# Mutating a nanobody against a Thalassospira baseplate protein

The target is a baseplate protein J-like domain-containing protein from Thalassospira, or possibly one domain of it.

Target sequence: MGESLGGPYSAVPDWPGRDASDIGHARITAFLVLDIQQSREKAEYVRNRIISQVATADPVLPEDDIVMNAYSVSIGPVTSVIEPTIDDTGEAPVAVHTADLLAAVERRIADIGTVWSGR

Starting nanobody, numbered sequentially along the chain: EVQLLESGGGEVQPGGSLRLSCAASGFTFSDYVMSWYRQAPGKQREWVSTIFQGGKTMYAESVKGRFTISRDNAKNTLYLQMSSLRAEDTAVYYCAKIDDDDPRLGKVSRSWGQGTLVTVKP

Modelled complex:
Amino acid sequence: MGESLGGPYSAVPDWPGRDASDIGHARITAFLVLDIQQSREKAEYVRNRIISQVATADPVLPEDDIVMNAYSVSIGPVTSVIEPTIDDTGEAPVAVHTADLLAAVERRIADIGTVWSGR
Amino acid sequence: EVQLLESGGGEVQPGGSLRLSCAASGFTFSDYVMSWYRQAPGKQREWVSTIFQGGKTMYAESVKGRFTISRDNAKNTLYLQMSSLRAEDTAVYYCAKIDDDDPRLGKVSRSWGQGTLVTVKP
């Protein structure tokens, strides 16, 4: 995993409640840094998948994983799983709280939106 | 046995406010994601708002800025504070417990209350 980056234009992912020693938060950080980066579209896609999981009133339709270059993400309304897309990396899947993933992607959208909305 | 009991519905004028409550029992309330849904006559049930275990919230666009979801884990109670009510908010409002299913299989299920009617007079 590369260096953390700070500020509104940065891929550095500090969201409310992030704990650098939490394994789930570390995996979310890696996902933000390596896959989401500065893409509002990717961050919004993840948020919209979370909305889909919490908004469904009827039987859940099967949903494919979100597959990106470094990681693949299975979204649930309570728990999400982030695992390496390439299965020979040696990294294990990590279960994360969906609320933490949501907080992280929403912070990224807000940071990008604050800067980019002036364009 | 999971039980969810909504209350606080009633008739209100446009622009008015109501607070809905959902009393929960039969599970460890603080461990679960909780939501409000509503169903207007002749329409499909629609999502209103969700509150996660840690207090993070999400809202449907149609209610954002007017409704506030909250939870009191000590009282096992979910709330929906509704303000600036409009005729289109008329519906039966349902409390829902979102069960923790395996996300890799795409399985999500909900436990529902019986609903409480909110009527906003034209």

All structures and effects on binding described here are computed predictions, not measurements.

## Round 1: Arginine 110 to alanine

Binding to the target is predicted to be impaired when the binder's arginine 110 becomes alanine. In the starting design, this CDR3 residue hydrogen bonds to the backbone of target Gln53 and Thr56. Alanine's methyl group cannot donate a hydrogen bond, which may explain the loss, although the variant cannot be placed reliably on the target. The starting sequence remains the working design.

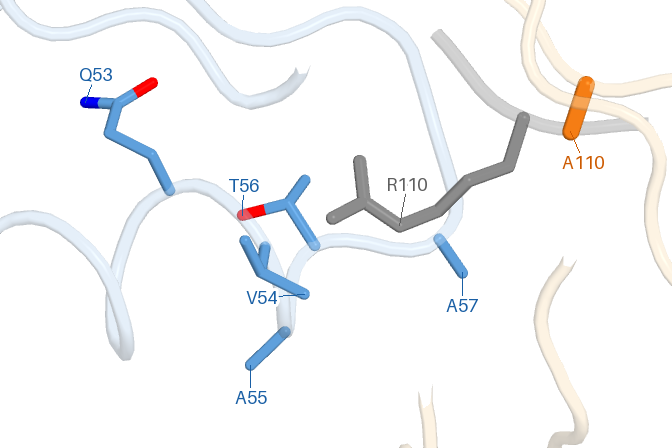
Arginine 110 (gray) to alanine (orange), with target residues Gln53 through Ala57 in blue. The close-ups each come from a single predicted structure, whose polar contacts are dashed; the description keeps to bonds found in a majority of the models.

## Round 2: Arginine 110 to phenylalanine

For the arginine 110 to phenylalanine variant, the predicted strength of binding shrinks. Its position on the target is again uncertain. Phenylalanine is bulky but offers no donor to the backbone of target Gln53 and Thr56, so size alone seems insufficient here. Arg110 stays.

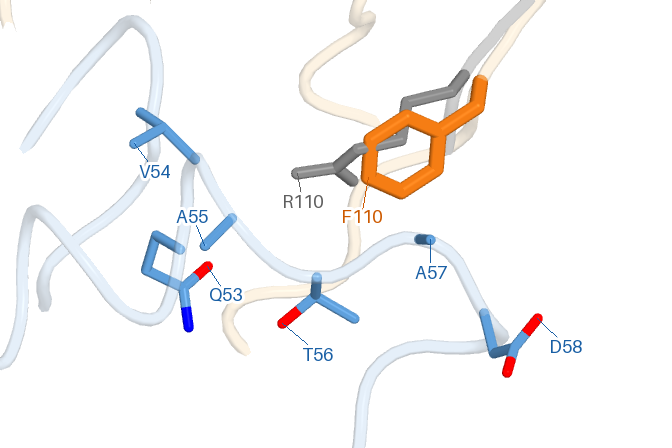
Arginine 110 to phenylalanine, overlaid on the working design's pose beside target Gln53 through Asp58.

## Round 3: Lysine 56 to glycine and methionine 58 to leucine

Versus the working design, the variant combining lysine 56 to glycine with methionine 58 to leucine is probably a much stronger binder. Both positions lie in CDR2. Lys56 rests against target Leu102 and forms a salt bridge with target Glu106, whereas Gly56 makes no lasting contact. Met58 meets target Ile50, Ile51 and Leu102, and Leu58 keeps the contacts with Ile51 and Leu102.

The contacts alone do not explain the gain. Leucine may fit this hydrophobic helical surface with less flexibility to give up, or glycine may relax the loop, but neither mutation is tested alone. Both enter the working design.

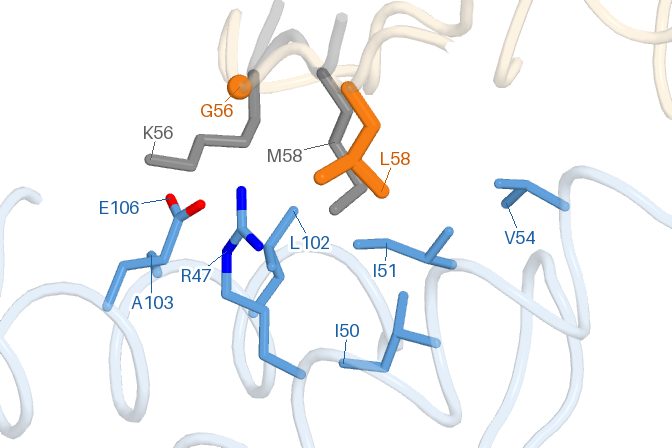
Lysine 56 to glycine and methionine 58 to leucine, with target residues including Ile50, Ile51, Leu102 and Glu106.

## Round 4: Lysine 107 to arginine

Relative to the working design, lysine 107 to arginine makes the modelled interaction stronger. Lys107, in CDR3, has no persistent partner on the target, while Arg107 just brushes target Pro59 and Leu61. Its broad guanidinium group may settle better beside this loop, though such light contact is a thin explanation. The mutation is carried forward.

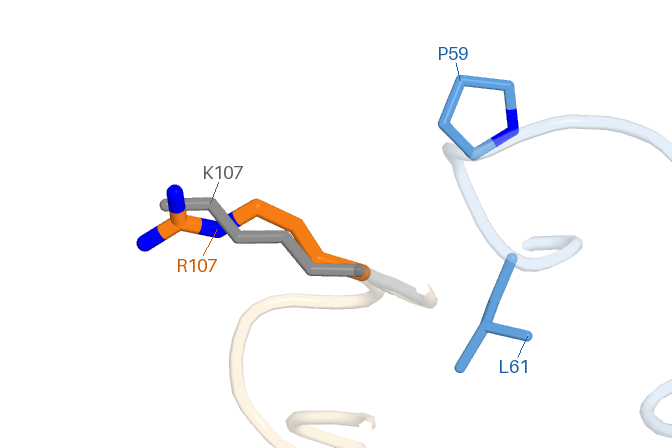
Lysine 107 to arginine, beside target Pro59 and Leu61.

## Round 5: Phenylalanine 52 to aspartate and glycine 106 to glutamate

With phenylalanine 52 to aspartate and glycine 106 to glutamate, the nanobody likely ranks far below the working design as a binder. Phe52 in CDR2 lies against target Ala99 and Leu102, and Gly106 in CDR3 shares a backbone hydrogen bond with target Leu61.

The variant yields no trustworthy arrangement of the complex. Putting a carboxylate in place of an aromatic ring on a nonpolar patch is plausibly costly, but that effect cannot be separated from the new charge at position 106. Neither mutation is kept.

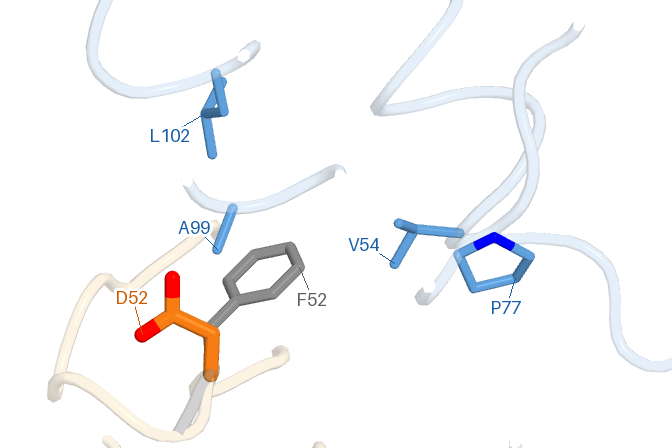
Phenylalanine 52 to aspartate, overlaid on the working design's pose near target Val54, Pro77, Ala99 and Leu102.

## Round 6: Arginine 104 to tryptophan

Predicted binding is impaired by arginine 104 to tryptophan. Arg104 in CDR3 leans on target Val81 and forms a salt bridge with Glu83 in the same strand. Tryptophan keeps the Val81 contact and reaches target Pro93, but gives up the charge pair.

Nearby, binder Asp101 loses its packing against target Thr79, and binder Pro103 parts from target Ile75. The added nonpolar contact apparently does not repay these losses, and Arg104 stays.

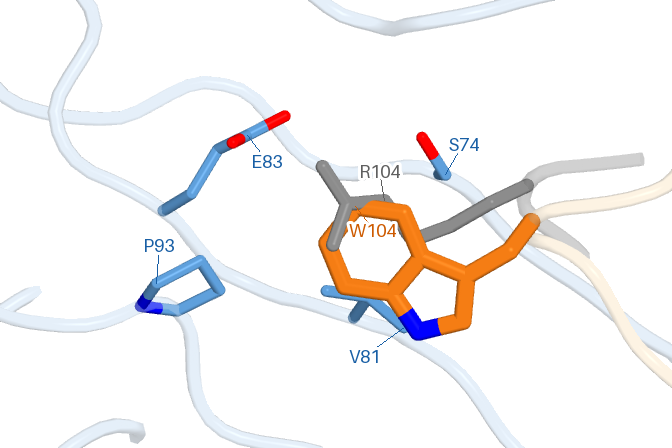
Arginine 104 to tryptophan, with target Ser74, Val81, Glu83 and Pro93.

## Round 7: Aspartate 101 to glutamate

For the aspartate 101 to glutamate variant, the computed strength of binding persists at about the same level. Asp101 in CDR3 sits along target Gly76 through Thr79, hydrogen bonding to the backbone of Val78 and Thr79 and to the Thr79 side chain. Glutamate keeps these bonds but loses contact with target Pro77.

Elsewhere, binder Tyr37 gains packing against target Thr56 and binder Leu58 against target Val54, while binder Arg110 loses its contact with target Ala57. The site seems to accept a carboxylate at either length. The working design retains Asp101.

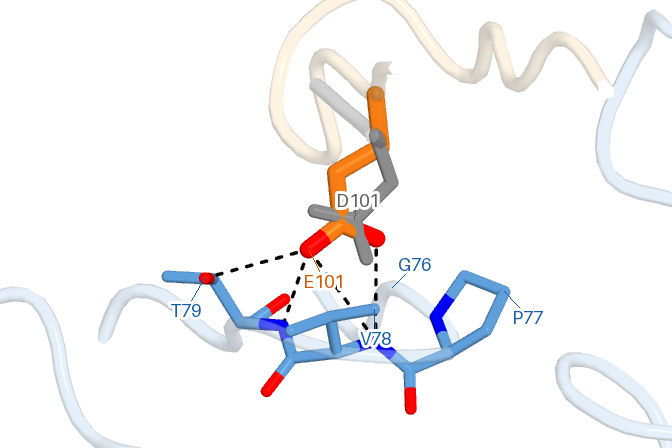
Aspartate 101 to glutamate, alongside target Gly76, Pro77, Val78 and Thr79.

## Round 8: Leucine 58 to asparagine and arginine 107 to lysine

The variant carrying leucine 58 to asparagine and arginine 107 to lysine is probably a much weaker binder than the working design. Its pose is too uncertain to show new contacts. Restoring Lys107 undoes round 4, where arginine brought a light touch on target Pro59 and Leu61, so some loss is expected. Asparagine may add to it by offering a polar amide to target Ile51 and Leu102, the hydrophobic partners of Leu58. Both mutations are dropped.

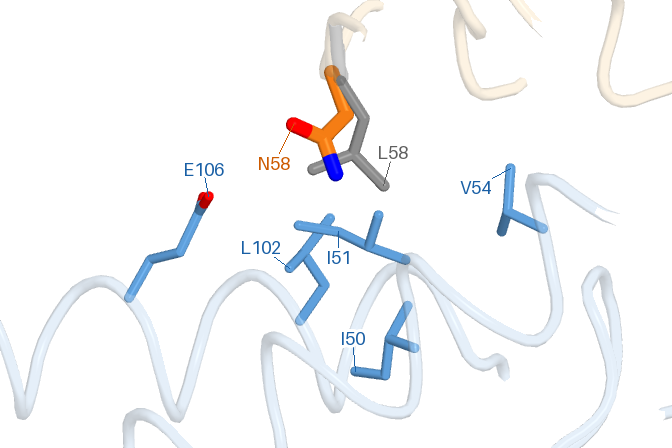
Leucine 58 to asparagine, overlaid on the working design's pose near target Ile50, Ile51, Val54, Leu102 and Glu106.

## Round 9: Glycine 106 to leucine

Glycine 106 to leucine makes the predicted interaction stronger than that of the working design. The backbone hydrogen bond to target Leu61 survives, and the new side chain now nestles against that same residue. Adding hydrophobic contact beside an existing hydrogen bond probably accounts for the gain, even though binder Arg110 no longer rests on target Ala57. Leu106 joins the working design.

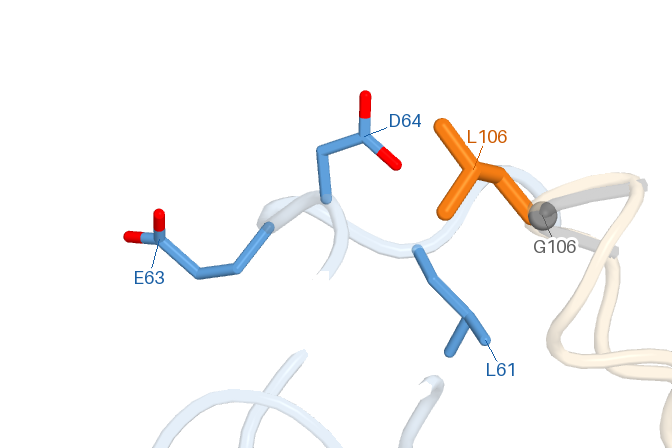
Glycine 106 to leucine, with target Leu61, Glu63 and Asp64.

## Round 10: Glutamine 53 to methionine and leucine 58 to arginine

With glutamine 53 to methionine and leucine 58 to arginine, the binder is expected to rank far below the working design. In CDR2, binder Gln53 only grazes target Ala99, while Leu58 covers target Ile51 and Leu102.

No dependable pose emerges for the variant. A charged group at position 58 may suit the hydrophobic patch poorly, which would agree with round 8, but in both rounds a second mutation clouds the reading. The working design is unchanged.

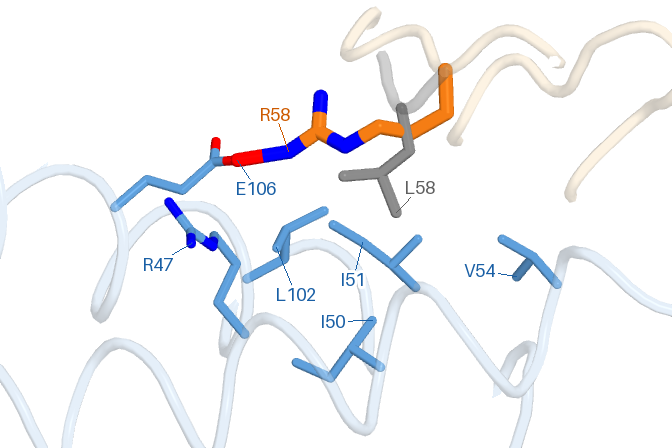
Leucine 58 to arginine, among target residues including Arg47, Ile51, Leu102 and Glu106.

## Round 11: Valine 33 to methionine and leucine 106 to asparagine

Under valine 33 to methionine and leucine 106 to asparagine, modelled binding is impaired. Val33 in CDR1 contacts target Val78, and methionine extends to target Val54 and Pro77 as well. Asn106 keeps the backbone bond and packing with target Leu61 and adds contact with target Glu63.

Touching more of the target is therefore no guarantee of a better fit. Methionine may crowd its site, or asparagine may be a poorer partner for a leucine side chain. Neither is isolated, and neither is kept.

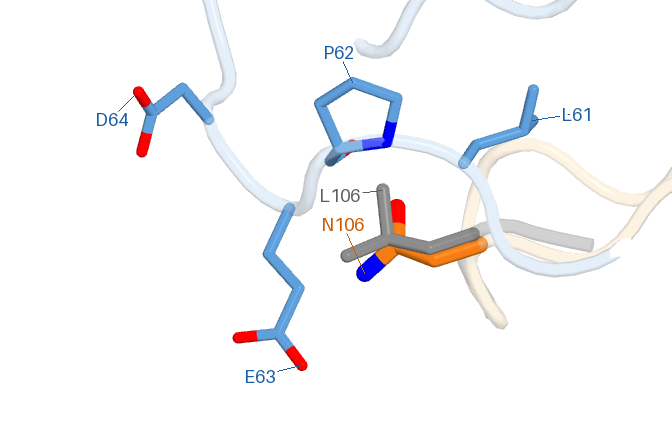
Leucine 106 to asparagine, beside target Leu61 through Asp64.

## Round 12: Phenylalanine 52 to tryptophan

For the phenylalanine 52 to tryptophan variant, predicted binding strength holds roughly steady. Tryptophan preserves the contacts with target Ala99 and Leu102, reaches target Val54 and hydrogen bonds to the backbone of target Pro77. These additions bring no clear benefit, perhaps because accommodating the larger ring has its own cost. Phe52 stays.

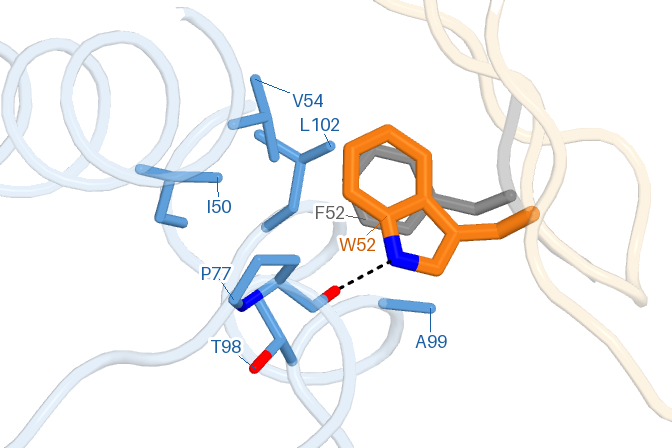
Phenylalanine 52 to tryptophan, with target residues including Val54, Pro77, Ala99 and Leu102.

## Round 13: Arginine 104 to serine

Versus the working design, the arginine 104 to serine variant is predicted to be by far the weaker binder. Serine has no stable contact with the target, so both the packing against Val81 and the salt bridge to Glu83 disappear.

The surrounding interface shifts too. Binder Ile98 and Asp101 lose contact with target Pro77, and Asp101 loses its bond to the backbone of target Val78. New contacts from binder Phe52, Asp100 and Leu106 to target Val54, Val78 and Ser74, respectively, do not compensate. Together with round 6, this suggests that Arg104 helps hold CDR3 in place, and it is retained.

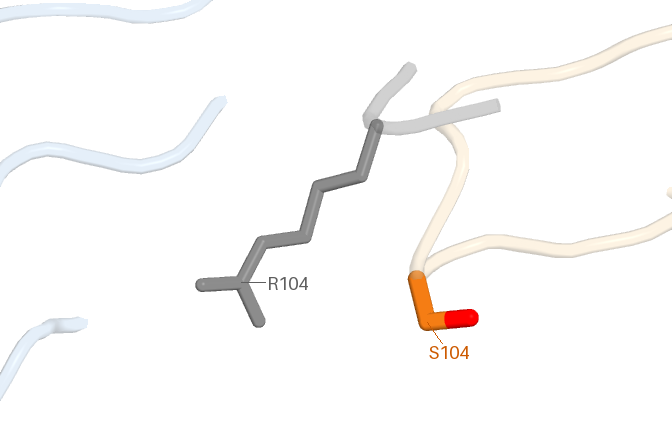
Arginine 104 to serine, with the earlier binder overlaid on the variant's pose and no target residue drawn.

## Round 14: Arginine 107 to alanine

Relative to the working design, arginine 107 to alanine makes the computed interaction much weaker. Arginine skims target Pro59 and Leu61, and alanine lightly touches these and Val60, so the contacts do not explain the drop. Arginine might support the shape of CDR3 or complement the acidic target loop nearby. Charge cannot be the whole story, since lysine also ranks lower. Arg107 stays.

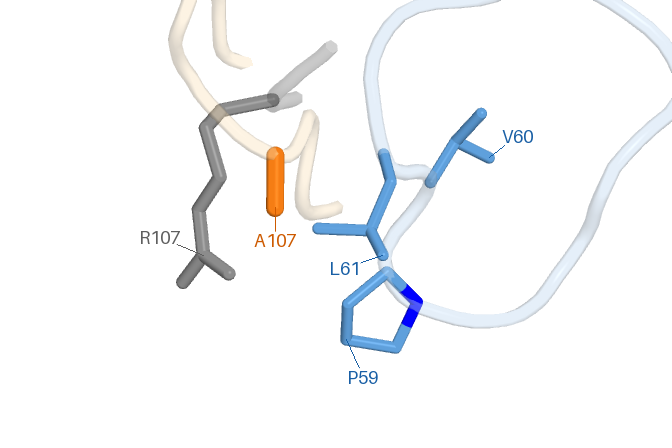
Arginine 107 to alanine, next to target Pro59, Val60 and Leu61.

## Round 15: Arginine 110 to lysine

With arginine 110 to lysine, the nanobody likely ranks alongside the working design as a binder. Arg110 now hydrogen bonds to the backbone of target Thr56 and Asp58, and lysine does the same. Set against alanine and phenylalanine in the starting design, this suggests that the position calls for a long, positively charged hydrogen bond donor. With no clear gain, Arg110 remains.

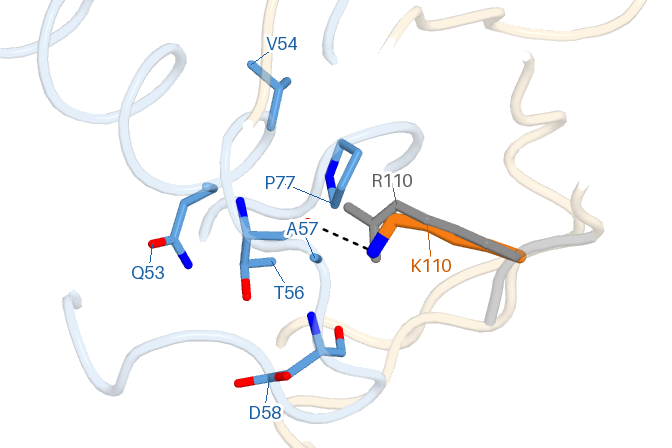
Arginine 110 to lysine, with target residues including Gln53, Thr56, Ala57 and Asp58.

## The final design and what the target favors

The best design overall is the one from round 9, which is predicted to bind far better than the start. It carries lysine 56 to glycine, methionine 58 to leucine, glycine 106 to leucine and lysine 107 to arginine.

Final sequence: EVQLLESGGGEVQPGGSLRLSCAASGFTFSDYVMSWYRQAPGKQREWVSTIFQGGGTLYAESVKGRFTISRDNAKNTLYLQMSSLRAEDTAVYYCAKIDDDDPRLLRVSRSWGQGTLVTVKP

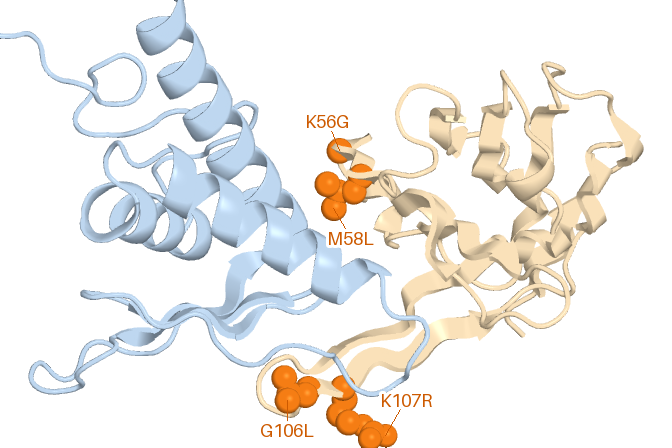
The final complex, with the target in pale blue, the binder in pale orange and the side chains that differ from the start as orange spheres.

Against the target's helices, the predictions favor nonpolar side chains: an aromatic ring at binder position 52 for target Ala99 and Leu102, and leucine at 58, introduced together with glycine at 56, for target Ile51 and Leu102. The binder's framework residues Tyr37, Trp47, Thr50 and Trp112 also meet the target between Ile51 and Ala57, though no mutation tests them.

Along the target's strands and loops, CDR3 carries the modelled interface. The predictions favor a carboxylate at binder position 101 for target Val78 and Thr79, arginine at 104 for target Val81 and Glu83, and leucine at 106 for target Leu61. They also favor arginine at 107, despite its faint contacts, and arginine or lysine at 110 to bond with the target backbone.

They disfavor alanine or phenylalanine at 110, serine or tryptophan at 104, and alanine or lysine at 107. Aspartate at 52 and polar or charged residues at 58 also look best avoided, although that evidence comes only from paired mutations.